# Designing a nanobody against a bacterial CdiI immunity protein

The target was a bacterial protein containing a CdiI immunity domain. The site was largely helical, with an adjoining loop, and mixed hydrophobic side chains with charged and polar ones.

Target sequence: MGLLYPTMRRELFEYLEWLSRAPSPSSEKDQEMVDHVVHFFFDDTGLADDPLRAVGAFLYDRQEAVAVARVVAEIDQILLRYGTERPNRFYLQAPEWAELTRLAGDTYRRLVTSDTALEES

Starting nanobody (VHH): EVQLVESGGGLVQAGGSLRLSCAASGSISRILSMGWYRQAPGKQRVVVASIFGEEVIKYSNSVKGRFTISRDNAKNTVYLQMNSLKPEDTAVYYCWLRLSLDDNYWGQGTQVTVSS

A model of the two together, with the target as the first chain:
């Protein structure tokens, strides 16, 4: 049952929770988090490349991997539409960010449900 | 170093069908995402359908249930099957291929015109 990298699962929770909150585009902290989120999903974890490789490492199953992949896909679409070189407040203000927020919240709750179910078994 | 060749556009009556193809050639080791945008006269380019990785498919609300995106990995080709076409589907359709966040390719576009 145990995951190889439970600390990385905690980090994923923190990014999903942050994504699920309404953005504050003038906040320097929120602007910096855009960079951190992109690096986490696209550079640090391989989740953009193949989220199934995280199963056993910090995801429990394919259903979690697909849910996370949907979040990454939405970030990808925003960056495809606007490019990667806009000021970060631009992305926080983009209309498409609202769908990312909703999807991240749904995904966060799914992962919490998985953790709760395993604690009760 | 990647070239995209689009085909399958044209004129069709409302209710008809078209199948768009986009064949990619060149140095392609891995695909982050691919799909189709469209741009109607005087409007912004909007996503119609996309495939992220191998399994995440998304459609705009205006085409759900009518359009189907698919890919053939052996041919590096993405398809858009467009059924039950409406005049509001009239646009130039562009395919894209994204190898990484900074490595993107776009087709030249193919015109789809749906007459009533």
């Amino acid at each position: 049952m145990g995951l190889l990298y439970p600390t990385m699962r905690r980090e994923l929770f923190e990014y999903l929770e942050w994504l699920s909150r309404a953005p504050s585009p003038s906040s320097e902290k929120d602007q910096e988090m855009v960079d951190h989120v992109v690096h986490f999903f696209f550079d640090d974890t391989g989740l953009a490349d193949d989220p199934l490789r995280a199963v056993g490492a910090f995801l429990y199953d394919r259903q979690e991997a697909v849910a996370v992949a949907r979040v990454v896909a939405e970030i990808d679409q925003i960056l495809l539409r606007y490019g990667t070189e806009r000021p970060n407040r631009f992305y926080l203000q983009a209309p498409e960010w609202a769908e990312l927020t909703r999807l991240a919240g749904d995904t966060y709750r799914r992962l919490v449900t998985s953790d709760t179910a395993l604690e009760e078994s | 170093e990647v070239q995209l060749v689009e085909s399958g556009g044209g004129l069709v009556q409302a209710g008809g069908s078209l199948r768009l193809s986009c064949a990619a050639s060149g140095s392609i080791s891995r695909i982050l995402s691919m799909g189709w945008y469209r741009q109607a006269p005087g409007k912004q380019r909007v996503v119609v359908a996309s495939i992220f990785g191998e399994e995440v498919i998304k459609y705009s609300n205006s085409v759900k249930g009518r359009f189907t995106i698919s890919r053939d990995n052996a041919k590096n080709t993405v398809y858009l099957q467009m059924n039950s076409l409406k005049p509001e589907d009239t646009a130039v359709y562009y395919c894209w291929l994204r190898l990484s966040l900074d490595d993107n390719y776009w087709g030249q576009g193919t015109q789809v015109t749906v007459s009533s």

Numbering runs sequentially along each chain rather than by an antibody scheme. All structures and binding changes here were computed, not measured in the lab.

In the starting model, the binder's Phe52 and Val56 lay against a target helix, its Ser33 and Arg98 bonded to target Asp76, and several of its aromatic residues covered target Leu80. This design was the first lead, and each mutant was made from, and compared with, the current lead.

## 1. Ser33Ala

When it came to Ser33Ala, predicted binding got far worse. This CDR1 serine had hydrogen-bonded to target Asp76, and with alanine the nanobody could not be placed reliably. The starting arrangement probably depended on that hydroxyl.

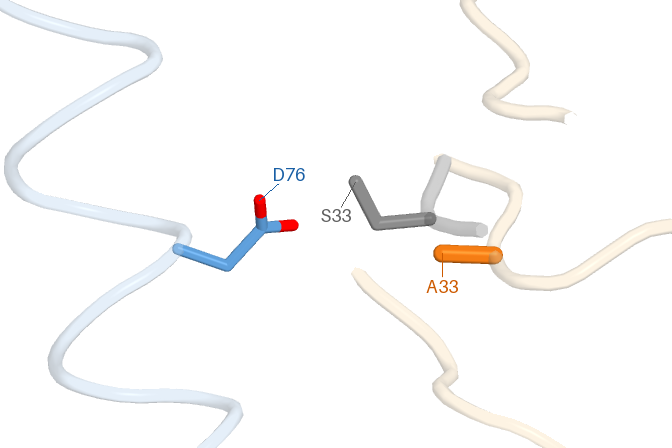
Ser33Ala beside target Asp76, with the old side chain gray, the new one orange and target residues blue. Dashes in these pictures mark polar contacts in a single prediction; the description keeps to bonds found in a majority of the models.

## 2. Lys58Arg + Leu101Gly + Asp102Leu

The takeaway for Lys58Arg + Leu101Gly + Asp102Leu was that modelled binding deteriorated sharply. Lys58 in CDR2 had paired with target Glu74. In CDR3, Leu101 had rested on target Phe42 and Leu79, while Asp102 only grazed Thr84. No dependable complex emerged. Losing the leucine's hydrophobic contact was a plausible cause, but the substitutions were not separated.

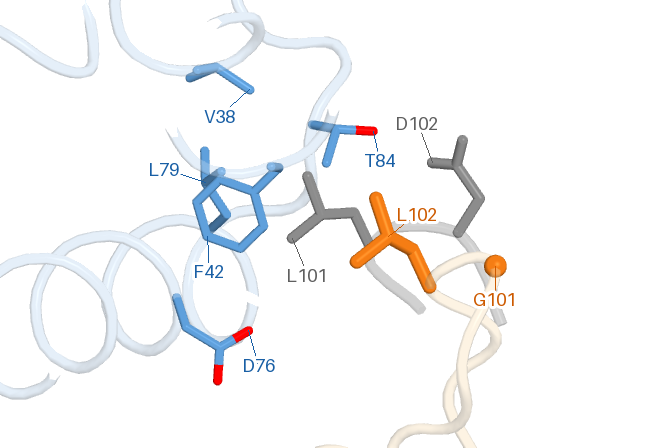
Leu101Gly and Asp102Leu overlaid on the earlier pose, near target Phe42, Leu79 and Thr84.

## 3. Leu32Glu

With Leu32Glu, the nanobody was predicted to be a much looser binder than the current lead. Leu32 in CDR1 had touched target Ala48, whereas the mutant had no well-defined binding mode. A carboxylate was probably ill suited to a nonpolar patch close to the acidic target Asp76.

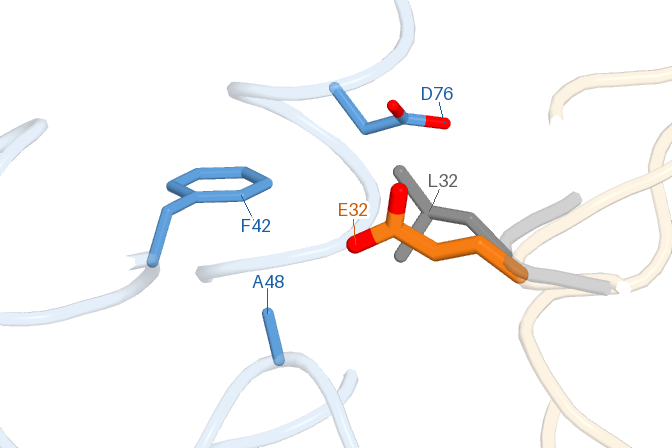
Leu32Glu overlaid on the earlier pose, near target Phe42, Ala48 and Asp76.

## 4. Leu32Met

As for Leu32Met, predicted binding got better. Methionine kept the contact with target Ala48 and also reached Phe42, while the binder's Arg30 gained a salt bridge to target Asp50. A longer, flexible hydrophobic chain apparently fitted this patch more easily. This mutant became the current lead.

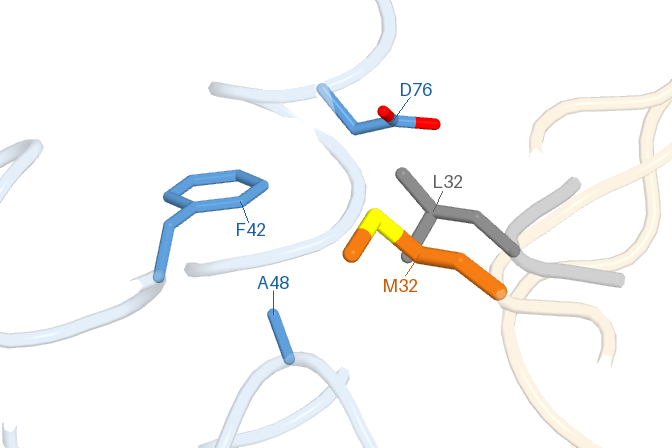
Leu32Met with target Phe42, Ala48 and Asp76.

## 5. Phe52Tyr

For Phe52Tyr, the upshot was a steep decline in computed binding. Phe52 in CDR2 had nestled among target Ala48, Val72, Ala73 and Asp76, and the tyrosine version could not be positioned with confidence. In that ring position, the added hydroxyl may have lacked room or a polar partner.

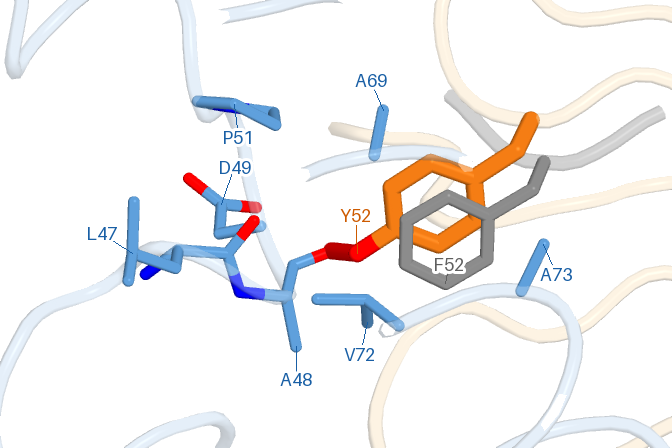
Phe52Tyr with target residues including Ala48, Pro51, Val72 and Ala73.

## 6. Phe52Asn + Glu55Arg + Arg98Glu

Phe52Asn + Glu55Arg + Arg98Glu gave a far looser predicted binder than the current lead, with no reliable pose. Besides removing the aromatic ring, it reversed the binder's charge in two salt bridges: Glu55 in CDR2 with target Arg62, and Arg98 in CDR3 with target Asp76. Each change could have been harmful alone.

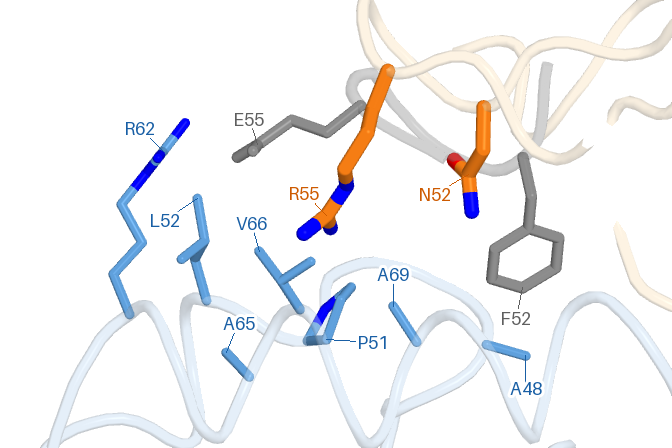
Phe52Asn and Glu55Arg overlaid on the earlier pose, near target Ala48, Pro51 and Arg62.

## 7. Met32Trp

When it came to Met32Trp, modelled binding got worse. Tryptophan touched target Phe42 and Ala48 as methionine had, and the binder's Arg98 gained packing against Asp76, but its Arg30 lost the salt bridge to Asp50. The bulky, rigid ring may have nudged CDR1 out of place.

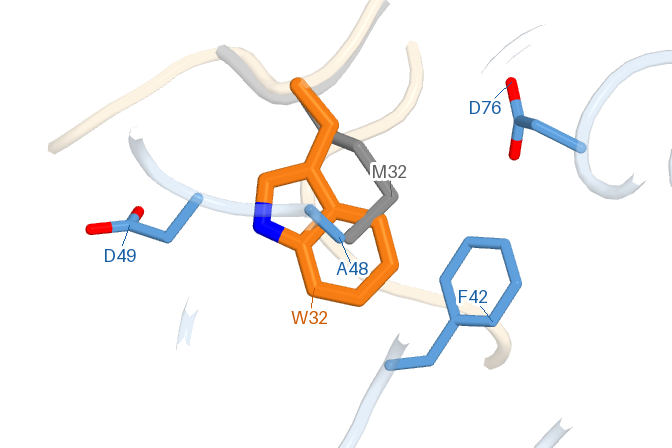
Met32Trp with target Phe42, Ala48, Asp49 and Asp76.

## 8. Lys58Leu

The takeaway for Lys58Leu was that predicted binding held about steady. The salt bridge to target Glu74 gave way to packing on Ala69 and Arg70. The binder also shifted, gaining contacts with target Asp49, Gln77 and Arg81 but losing its Arg30–Asp50 and Ser33–Asp76 bonds. Gains and losses seemingly cancelled, and the current lead kept lysine.

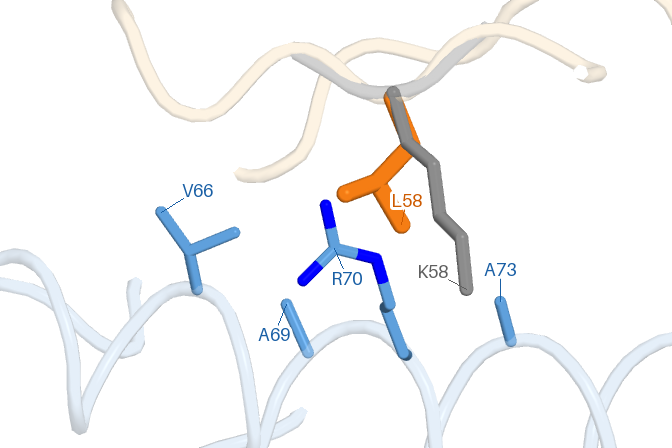
Lys58Leu near target Val66, Ala69, Arg70 and Ala73, with the old binder overlaid on the new pose.

## 9. Ile31Val + Phe52Tyr + Gly53Phe

Ile31Val + Phe52Tyr + Gly53Phe produced a tighter predicted binder than the current lead. Residue 31 in CDR1 made no lasting contact before or after. In CDR2, Phe53 replaced a glycine that had not engaged the target and filled the patch formed by Ala48, Pro51, Ala69 and Val72. Tyr52 now lay along target Ala73, Asp76 and Gln77, hydrogen-bonding to the last two. The binder's Ser33 lost its bond to Asp76, and its Met32 moved from Phe42 toward Asp76.

Tyrosine alone had been damaging in mutant 5. Here Phe53 probably took over the hydrophobic patch, leaving the hydroxyl among polar partners. All three substitutions were carried forward.

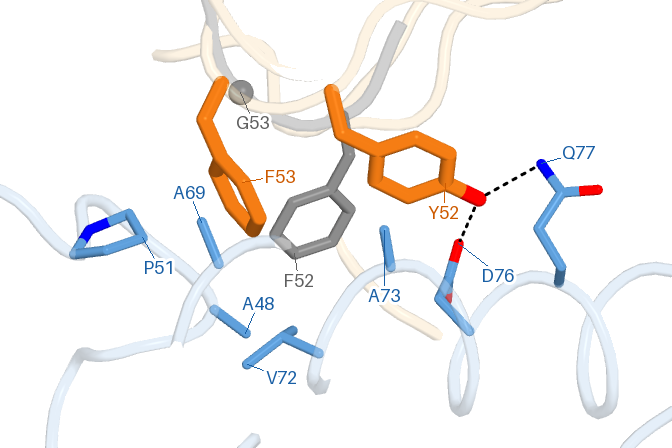
Phe52Tyr and Gly53Phe with target Ala48, Pro51, Ala69, Val72, Ala73, Asp76 and Gln77.

## 10. Tyr52Ile + Phe53Leu + Glu55Arg

With Tyr52Ile + Phe53Leu + Glu55Arg, computed binding got far worse, and no trustworthy complex was found. Both CDR2 rings and the tyrosine's hydrogen-bonding group were removed, and a positive charge replaced the partner of target Arg62. The blame could not be divided among them.

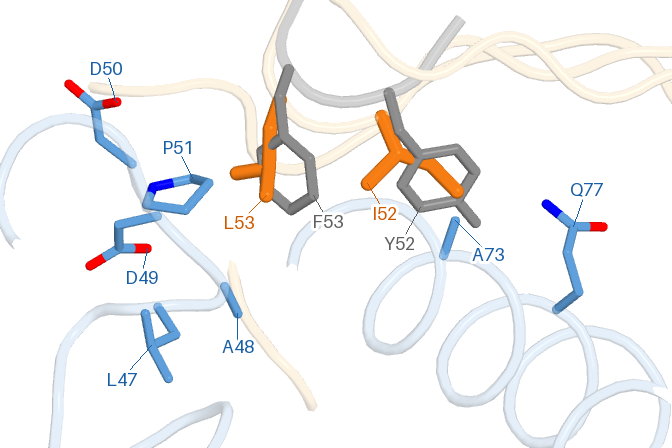
Tyr52Ile and Phe53Leu with target residues including Ala48, Pro51, Ala73 and Gln77.

## 11. Lys58Leu

For Lys58Leu on this lead, the upshot was that predicted binding improved. Leucine traded the salt bridge with target Glu74 for packing on Ala73 and Glu74, although the binder's Val56 lost contact with Ala69. The substitution had been neutral in mutant 8, so the remodelled CDR2 probably presented leucine to the helix more favorably. This mutant became the current lead.

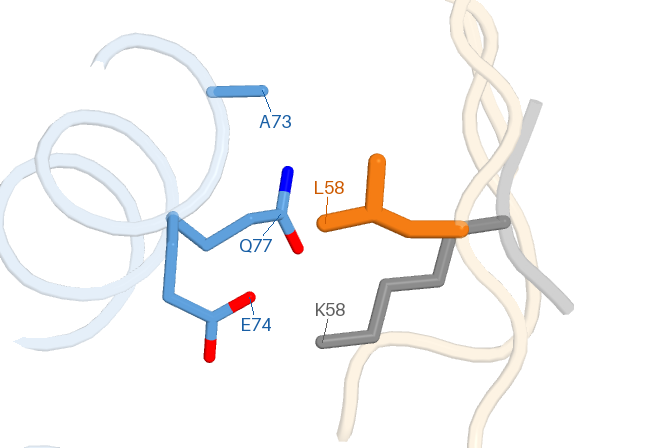
Lys58Leu with target Ala73, Glu74 and Gln77.

## 12. Met32Leu + Tyr52Phe + Phe53Leu

Met32Leu + Tyr52Phe + Phe53Leu was predicted to bind far more loosely than the current lead. Leu32 touched target Ala48, where methionine had made only glancing contacts. Phe52 slid back toward Ala48 and Val72, without the tyrosine's hydrogen bonds, and Leu53 met Ala48, Asp49 and Pro51 but missed Ala69 and Val72. The binder's Ser33 regained its bond to Asp76, while its Arg30 lost the bridge to Asp50. Together the changes seemed to undo the two-ring arrangement.

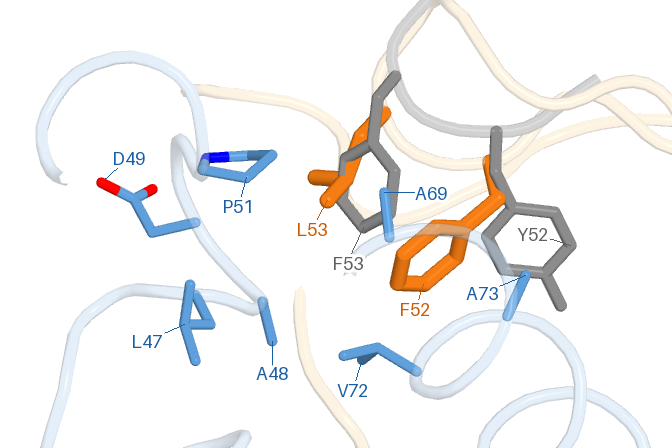
Tyr52Phe and Phe53Leu with target residues including Ala48, Asp49, Pro51, Ala69 and Val72.

## 13. Ser50Ala + Trp96Leu + Asp102Asn

When it came to Ser50Ala + Trp96Leu + Asp102Asn, modelled binding got better. Residue 50 in CDR2 still only brushed target Gln77. In CDR3, residue 96 still rested on Leu80 and residue 102 still skimmed Thr84. The binder's framework Tyr37 gained a hydrogen bond to Gln77, while its Leu58 lost contact with Glu74. Smaller neighbors may have let Tyr37 approach, though no single substitution could be credited. All three were kept.

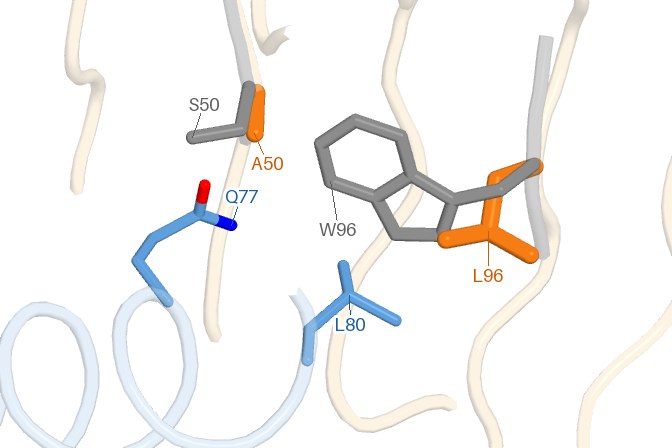
Trp96Leu and Ser50Ala with target Gln77 and Leu80.

## 14. Tyr52Phe

The takeaway for Tyr52Phe was that predicted binding deteriorated. The ring stayed against target Ala73, Asp76 and Gln77, but both hydrogen bonds vanished, as did the contact between the binder's Val47 and Gln77. Since only the hydroxyl was removed, those bonds very likely contributed once Phe53 was present.

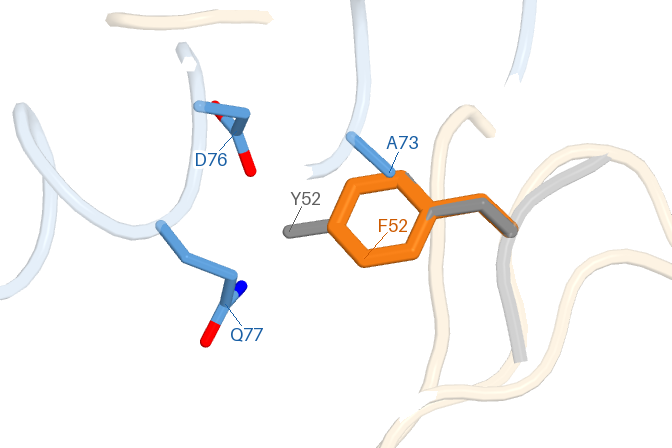
Tyr52Phe with target Ala73, Asp76 and Gln77.

## 15. Asn102Ser

Asn102Ser gave a binder predicted to be about as tight as the current lead. Asparagine had scarcely reached target Thr84, and serine made no persistent contact, suggesting that this position was peripheral. Asn102 was retained.

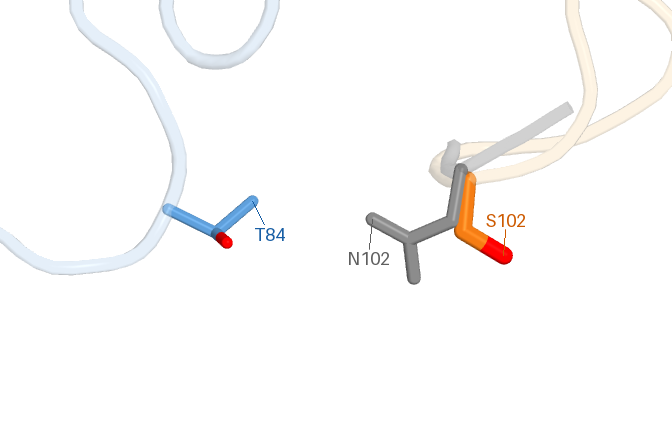
Asn102Ser near target Thr84.

## 16. Ala50Ile + Leu96Ile + Arg98Lys

As for Ala50Ile + Leu96Ile + Arg98Lys, computed binding got worse. Ile50 and Ile96 made much the same contacts as their predecessors. Lys98 preserved the salt bridge to target Asp76 but lost arginine's packing on Leu80, and the binder's Val47 left Gln77. New contacts with target Phe42, Val66 and Ala69 did not compensate. Arginine's broader side chain may have mattered, although the branched isoleucines could also have fitted poorly.

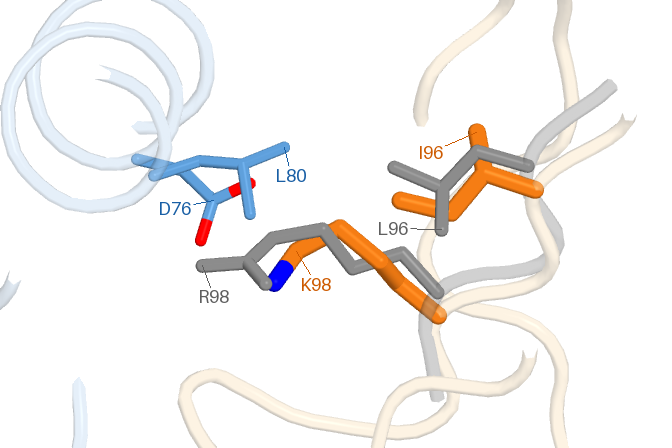
Arg98Lys and Leu96Ile with target Asp76 and Leu80.

## The resulting design

Mutant 13 was the best overall, with a confidently modelled interface and far better predicted binding than the start. It carried Ile31Val + Leu32Met + Ser50Ala + Phe52Tyr + Gly53Phe + Lys58Leu + Trp96Leu + Asp102Asn.

Final sequence: EVQLVESGGGLVQAGGSLRLSCAASGSISRVMSMGWYRQAPGKQRVVVAAIYFEEVILYSNSVKGRFTISRDNAKNTVYLQMNSLKPEDTAVYYCLLRLSLNDNYWGQGTQVTVSS

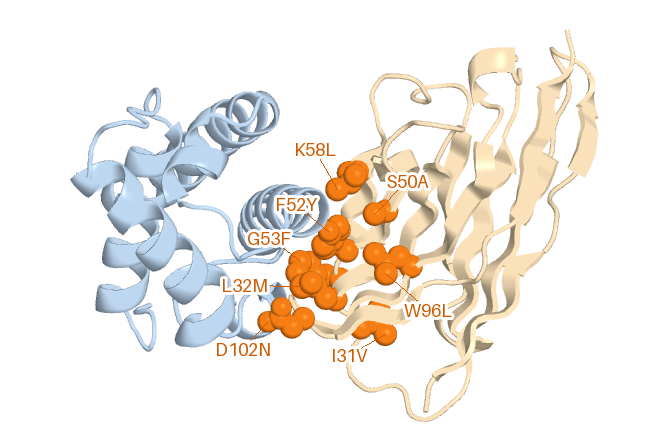
The whole final complex, with the target pale blue, the binder pale orange and side chains that differ from the start as orange spheres.

## What this target wants from a binder

The predictions favored a pair of CDR2 rings: Phe53 on the target's hydrophobic Ala48, Pro51, Ala69 and Val72 patch, and Tyr52 hydrogen-bonded to Asp76 and Gln77. With that pair in place, leucine was preferred to lysine at binder position 58. Position 32 did best with flexible, nonpolar methionine.

Around this core, the best model used the binder's Tyr37, Leu96 and Arg98 to cover target Leu80, and its Leu101 to cover Phe42 and Leu79. Binder Arg30, Glu55 and Arg98 supplied opposite charges for target Asp50, Arg62 and Asp76, respectively.

The predictions disfavored glutamate or tryptophan at binder position 32, tyrosine at 52 while 53 was still glycine, and loss of the Ser33 hydroxyl in the starting arrangement. Combinations that removed the CDR2 rings, reversed the paired charges or stripped away Leu101 also fared poorly, although their individual substitutions were not tested alone.